A binder for the DUF1636 domain-containing protein from Roseobacteraceae has to cover a chemically mixed site, where strands bearing aliphatic side chains run beside histidines, arginines and cysteine-containing loops. The problem is to bury the greasy surface without stranding polar groups away from water. All structures and changes in binding here are computed predictions, with nothing measured at the bench.

Target sequence: MTAILHLCATCRPGVETGPLRDALPEGVELRLHECLNACGKPVALSVQGRGTGYLFAGVDPVEDAADIAATARTYMAAPGGAIEDARPCGRLRFCLIGRLPAI

Starting binder, 67 residues: NEYLEEFNMTTKEGKKYILRLLEDKDGTYYVEFYDIDDDSPHFFYSLSKADAYLAYNFYKIIFKALN

Structure prediction before any mutation:
Amino acid sequence: MTAILHLCATCRPGVETGPLRDALPEGVELRLHECLNACGKPVALSVQGRGTGYLFAGVDPVEDAADIAATARTYMAAPGGAIEDARPCGRLRFCLIGRLPAI
Amino acid sequence: NEYLEEFNMTTKEGKKYILRLLEDKDGTYYVEFYDIDDDSPHFFYSLSKADAYLAYNFYKIIFKALN
Repeated sequence: MTAILHLCATCRPGVETGPLRDALPEGVELRLHECLNACGKPVALSVQGRGTGYLFAGVDPVEDAADIAATARTYMAAPGGAIEDARPCGRLRFCLIGRLPAI
Repeated sequence: NEYLEEFNMTTKEGKKYILRLLEDKDGTYYVEFYDIDDDSPHFFYSLSKADAYLAYNFYKIIFKALN
């Protein structure tokens, strides 16, 4: 069971991802992107790789690392990636932009 | 419905998609993910112009990086 967590790296250069990488569950890969002029609400983050994907904005990869990891765990446990109970996702519940098709 | 921007995508496996940014006649913005091979459009809705542009641009960047 695998997924990719996509994080915009250019809106906050030098963002520390070590704690997030350490907290992510097995099967979740972190990929950083240069998303010039795409960051209306820094930082953008998307979880992809199952039948459903999710896009978040205004996420802090350092301060929200535990909630991001919890979201990744919830996503990995959800059938087809479809999260029905978002309470474990913490602050990310309030950062959601949209539900996406998996790519 | 009016297409504002469009990006054609082909995966490494050769599957073809179109990513579109749209505005409907009520002023609602969307991002459309259209699967050409299955002729099956997918949508997600944004309540704001800024969120729709963010979704379109970031999704496009993610797609390019994967394929």

The starting binder lays its helix across the target's strands, with its Phe58 among target His6, Ala44, Leu45 and Leu55. Its third and fourth strands meet the target's C-terminal stretch, from Gly98 to Ile103. Each round changes the binder and compares the variant with the parent sequence, the best design up to that point.

In round 1, the binder carrying V31I/L54M/A65D shows a predicted loss of affinity relative to the parent sequence. On the helix, Met54 trades leucine's contacts with target Gly40 and Lys41 for Cys39 and Ala44, while Asp65 forms a salt bridge with target Arg31. Binder Ile31 stays clear of the target. The new ion pair evidently cannot make the combination pay, and the parent stands.

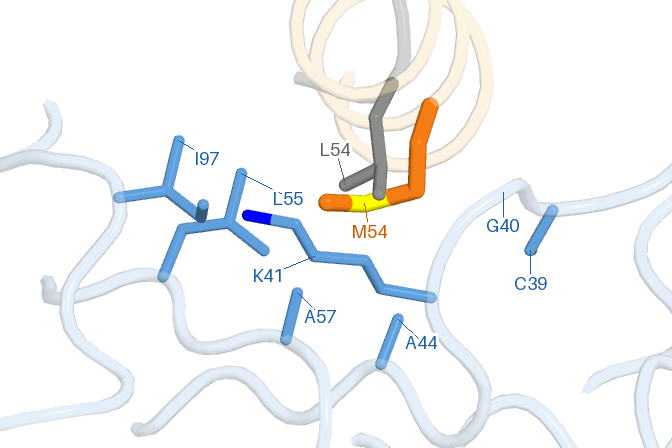
L54M near target Cys39, Gly40, Lys41 and Ala44, with the old side chain gray, the new one orange and target residues blue. Each close-up shows one of several predicted models, with close polar atoms joined by dashes; the text follows the consensus of the predictions, so the two can differ.

Round 2's variant, H42E/Y59T/A65S, is predicted to be affinity-enhancing. On the helix, Ser65 hydrogen-bonds to target Arg31, where alanine only grazed His33. The smaller Thr59 gives up tyrosine's hydrogen bond to the target's Pro101 backbone and only brushes Leu100 and Ile103, while Glu42 on the fourth strand loosens its contact with Pro101. The serine's bonds may contribute, though no change is isolated. This becomes the parent sequence.

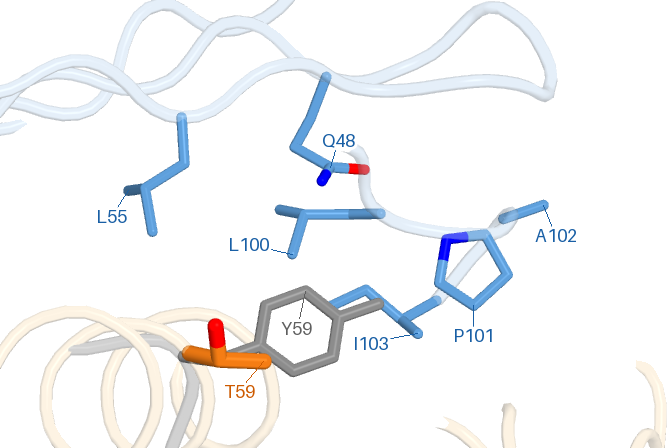
Y59T beside target Leu55, Leu100, Pro101 and Ile103.

In round 3, Y53F/I62Q/L66M would seem to leave predicted affinity lower. The binder settles differently, with Gln62 hydrogen-bonding to target Ser46 and Gln48, and Met66 leaving target His6 and Ile103 for Gln48 and Gly49. Binder Phe53 skims target Asn37. The new bonds may not repay the cost of desolvating an amide where isoleucine sat, and the changes are dropped.

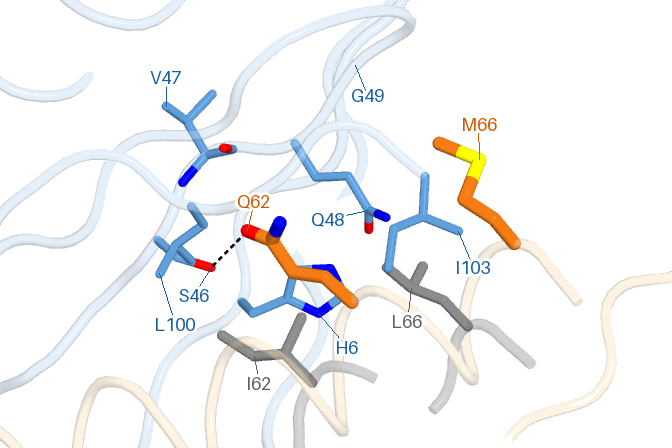
I62Q/L66M among target His6, Ser46, Gln48, Gly49 and Ile103.

Round 4, F33I/L54W/I61Q: a worse binder by prediction. On the third strand, Ile33 keeps target Pro101 but loses Leu100. Bulky Trp54 reaches target Leu55 and Ala57 while releasing Gly40, Lys41 and Ile97. Gln61 bonds to the target's Glu34 backbone, but both it and binder Phe58 lose target Cys35. Disturbed nonpolar packing is a plausible cost, and the parent stays.

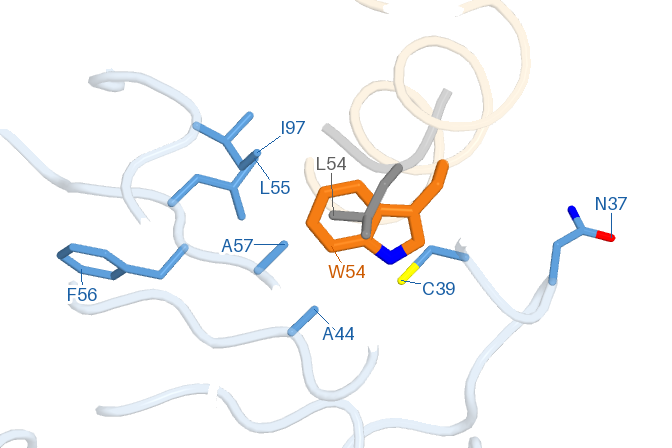
L54W with target Cys39, Ala44, Leu55, Ala57 and Ile97.

Compared with the parent sequence, round 5's N57H/S65Q shows a large loss of modelled affinity. Both helix positions give up hydrogen bonds: Asn57 bonded to the target's Asn37 backbone, and Ser65 to target Arg31. Their replacements merely graze target Ala38 and rest against His33, respectively. Short polar side chains may fit these spots better, and neither change is kept.

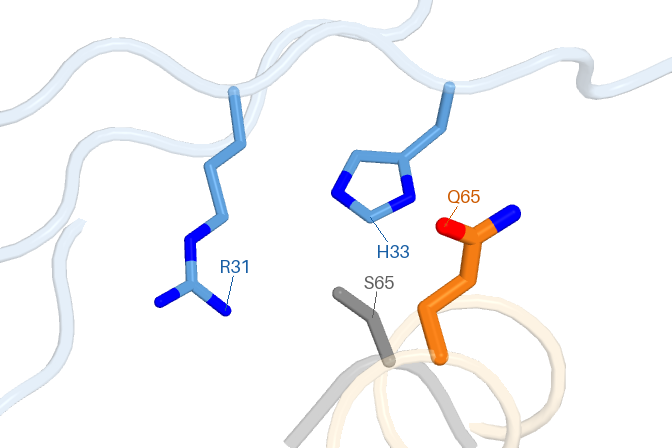
S65Q beside target Arg31 and His33.

Variant F43Q/N57R, in round 6, is classed by prediction as affinity-lowering. Binder Arg57 preserves the bond to the target's Asn37 backbone. On the fourth strand, however, Phe43 lay against target Arg99, Leu100 and Pro101, and glutamine holds none of them. Losing that aromatic cover is the likelier cause, and the parent is retained.

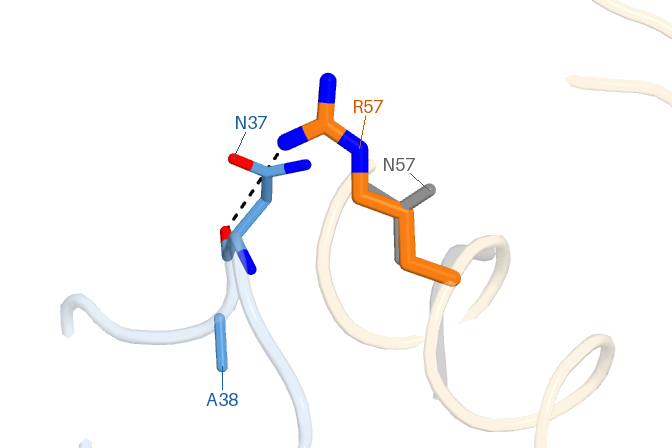
N57R next to target Asn37 and Ala38.

Round 7's D26Y/S46F appears to leave predicted affinity higher. Binder position 26 lies in a loop and makes no lasting contact as either residue. On the fourth strand, Phe46 covers target Ile97 and Gly98, which serine did not reach, and a ring suits the exposed backbone at a glycine. The binder also repositions, pairing its Glu42 with target Arg99 and bringing its Phe44 onto Pro101. Both changes enter the parent sequence.

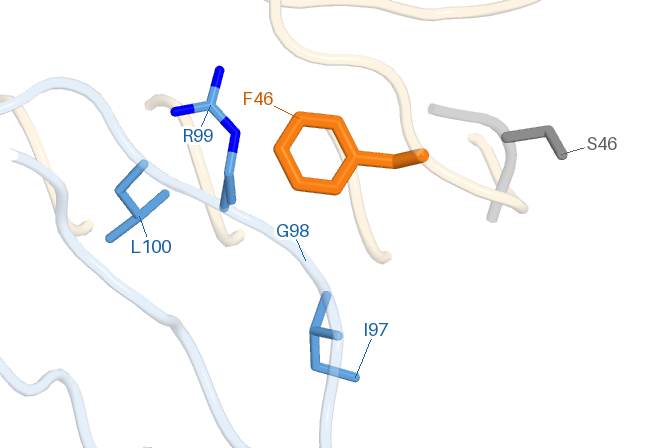
S46F with target Ile97, Gly98, Arg99 and Leu100.

Round 8, D51M/T59I/S65E: a much worse binder in the model. Along the helix, Met51 touches target Ile97 as aspartate did, Ile59 adds target Leu100 and Ile103 to threonine's Pro101, and Glu65 forms a salt bridge with target Arg31. These contacts look favorable and do not explain the drop. The variant is discarded.

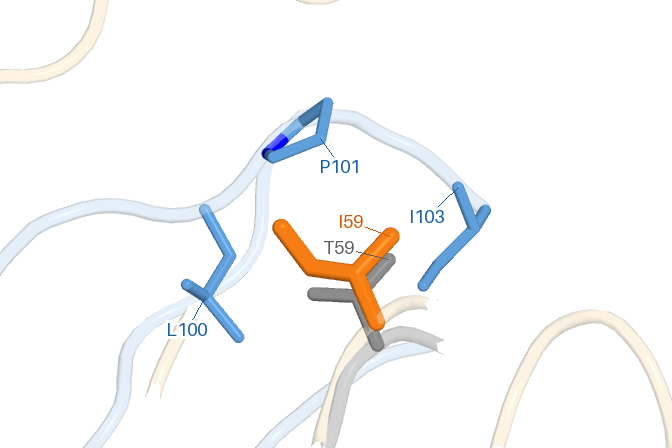
T59I beside target Leu100, Pro101 and Ile103.

Against the parent sequence, the binder carrying F33W/F44Y/S65N in round 9 shows a steep fall in predicted affinity. The model cannot place it reliably, so its contacts are unknown. The two binder phenylalanines had flanked target Pro101, and enlarging both may crowd that region, though the helix change could also matter. The parent stands.

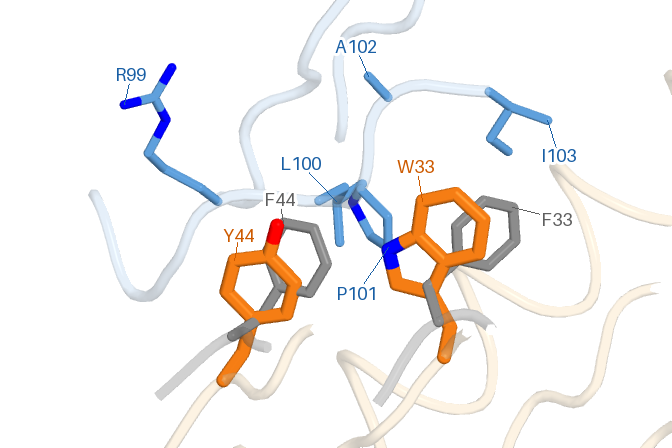
F44Y/F33W with target Arg99, Leu100, Pro101 and Ile103.

Round 10's F33Y/E42W/F44K is computed to be strongly affinity-lowering. Binder Tyr33 keeps target Pro101 but loses Ile103, and Trp42 replaces the salt bridge to target Arg99 with packing. Lys44 abandons phenylalanine's seat on target Arg99, Leu100 and Pro101, only skimming Ile97 and Gly98. Swapping an acid and a ring for a ring and a cation probably sits badly beside an arginine. Nothing is carried forward.

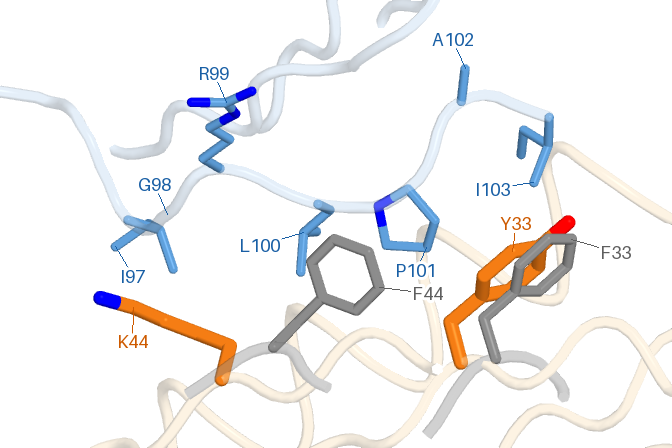
F33Y/F44K along the target stretch from Ile97 to Ile103.

It would seem that E42I/F46L, in round 11, leaves modelled affinity far lower. Binder Ile42 touches target Pro101 but cannot pair with Arg99, and Leu46 no longer holds target Ile97 or Gly98. Binder Phe44 and Thr59 also lose Pro101. The fourth strand appears to lose both an electrostatic and a nonpolar hold, and the parent is kept.

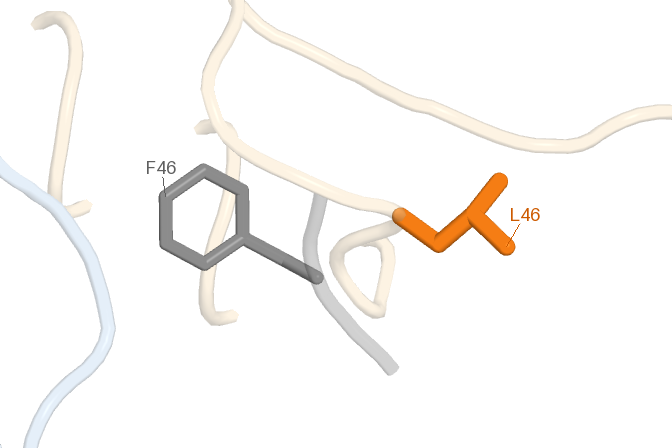
F46L with the old binder laid onto the new pose, where no target residue is close enough to be drawn.

Round 12, F44M/F63L/L66V: a much weaker predicted binder. Met44 retains target Leu100 and Pro101 but not Arg99, while Leu63 and Val66, near the helix end, settle against target Ile103. The unchanged binder residues Glu42 and Phe46 lose their salt bridge and packing, respectively. The cost may lie in this wider loosening of the strand, and the changes are dropped.

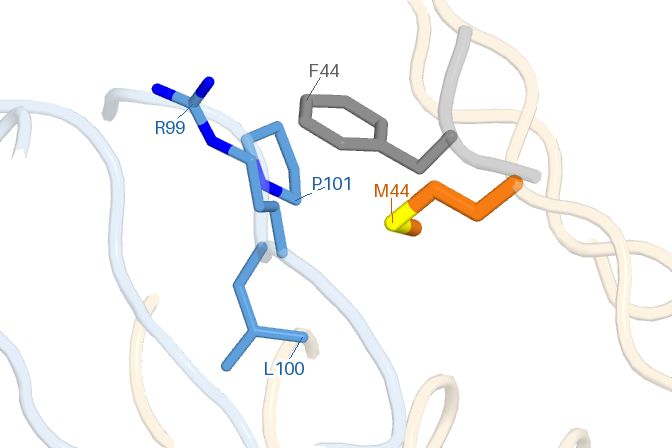
F44M beside target Arg99, Leu100 and Pro101.

In round 13, the binder carrying R20Y/V31I/F33Y shows a predicted gain in affinity over the parent sequence. On the third strand, the slightly longer Ile31 reaches target Pro101, which valine did not, and Tyr33 stays on that proline while releasing Ile103. Binder Phe63 closes on Ile103, and Ser65 again bonds to target Arg31; binder position 20 remains out of contact. V31I and F33Y each appeared in an earlier losing variant, so their value may depend on their company. All three join the parent sequence.

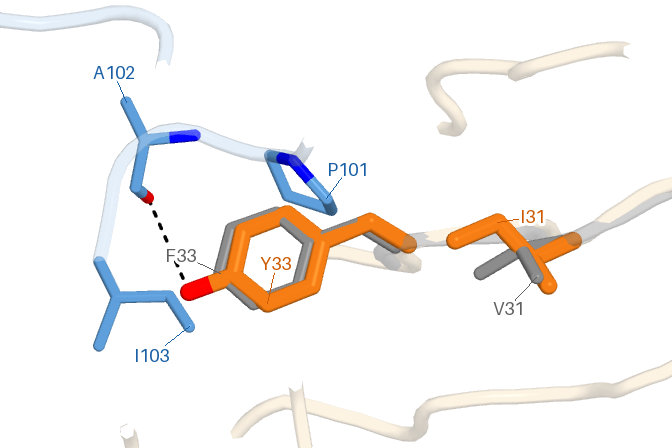
F33Y/V31I with target Pro101, Ala102 and Ile103.

Variant P41A/F44N, in round 14, is predicted to be sharply affinity-lowering. Binder position 41 makes no persistent contact either way, but Asn44 only brushes target Arg99, Leu100 and Pro101, which the ring covered. A small amide probably buries too little of this surface, although removing proline could also alter the strand. The parent stays.

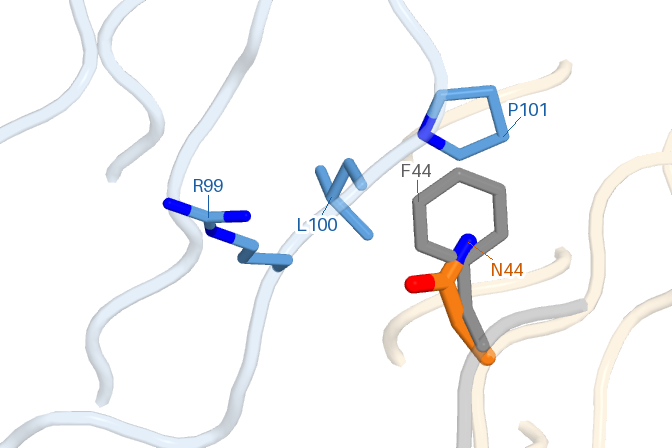
F44N facing target Arg99, Leu100 and Pro101.

Round 15's Y33F/F46Y/F58M seems to leave predicted affinity about where it was. Binder Phe33 regains target Ile103, and Tyr46 keeps target Ile97 and Gly98 while bonding to the Arg99 backbone. Met58 occupies much the same site as phenylalanine, exchanging target Ala44 for Cys8. These conservative swaps appear tolerable together, but the parent is not replaced.

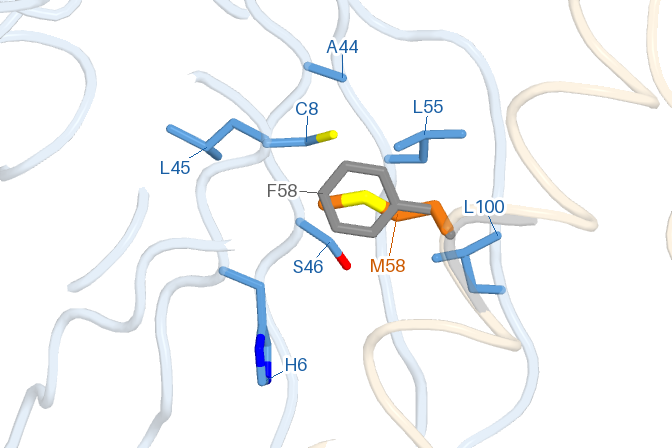
F58M among target His6, Cys8, Ala44, Leu45, Ser46 and Leu55.

Round 16, D51E/L54K/F58Y: a far worse binder by computation. No trustworthy placement emerges. In the parent, binder Asp51 touches target Ile97, while Leu54 and Phe58 share target Ala44 and Leu55. Pushing a charge and a hydroxyl into that largely nonpolar patch is a likely penalty, and the variant is set aside.

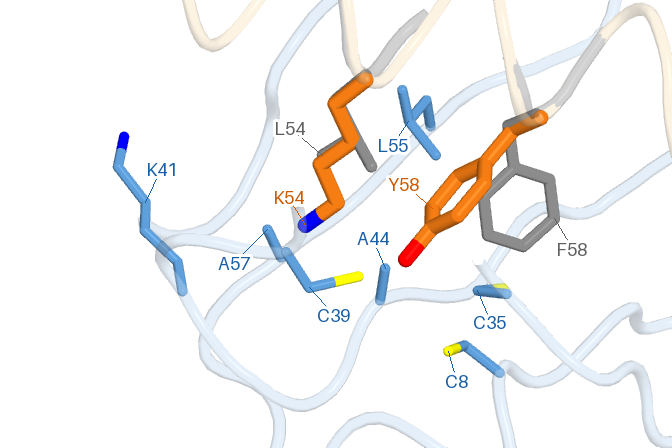
F58Y/L54K laid onto the earlier design's pose, near target Cys8, Cys35, Ala44 and Leu55.

Relative to the parent sequence, round 17's F44M/F46Q shows essentially no change in predicted affinity. Both fourth-strand positions let go of the target stretch from Ile97 to Pro101, and the binder moves. Its Met9 and Thr11 now meet target Ile103, and its Tyr17 meets Pro101. This alternative arrangement may compensate, which suggests that the two rings matter for a particular pose. The parent is retained.

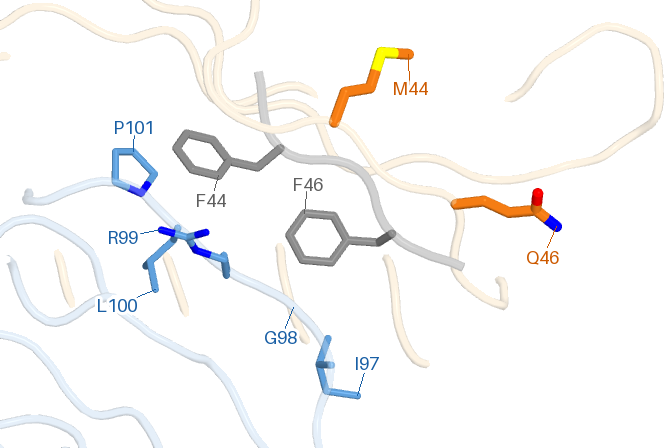
F44M/F46Q with the target stretch from Ile97 to Pro101.

The best design is therefore the one from round 13, carrying R20Y/D26Y/V31I/F33Y/H42E/S46F/Y59T/A65S. Its interface is modelled with confidence, and it is predicted to bind far better than the start.

Final binder: NEYLEEFNMTTKEGKKYILYLLEDKYGTYYIEYYDIDDDSPEFFYFLSKADAYLAYNFTKIIFKSLN

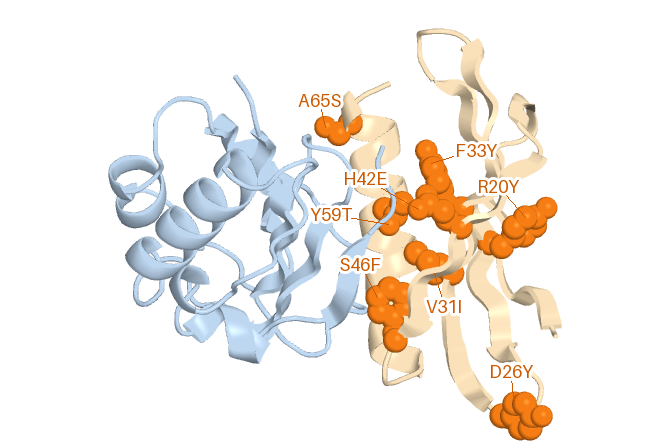
The final complex, with the target pale blue, the binder pale orange and side chains that differ from the start as orange spheres.

For this target, the predictions favor nonpolar cover on two neighboring surfaces. On the target's strands, the binder helix supplies Leu54 and Phe58 over Ala44 and Leu55, with methionine apparently acceptable at 58. Binder Ile61 covers target His33 and Cys35, and Ile62 meets target His6, Gln48 and Ile103. Along the target's C-terminal stretch, the favored pose uses binder Phe44 over Arg99 to Pro101 and phenylalanine or tyrosine at 46 over Ile97 and Gly98. Binder Ile31, a ring at 33, Thr59 and Phe63 enclose target Pro101 and Ile103.

At the margins, the predictions favor a small hydrogen-bonding serine at binder position 65, facing target Arg31, and glutamate at 42, near target Arg99. They argue against charged or amide side chains at the nonpolar helix positions, and against removing the fourth strand's rings unless another pose compensates. Acids at binder position 65 form salt bridges yet appear only in variants predicted to bind worse, so an added contact is no guarantee of a gain. Because every round combines changes, these preferences remain inferences.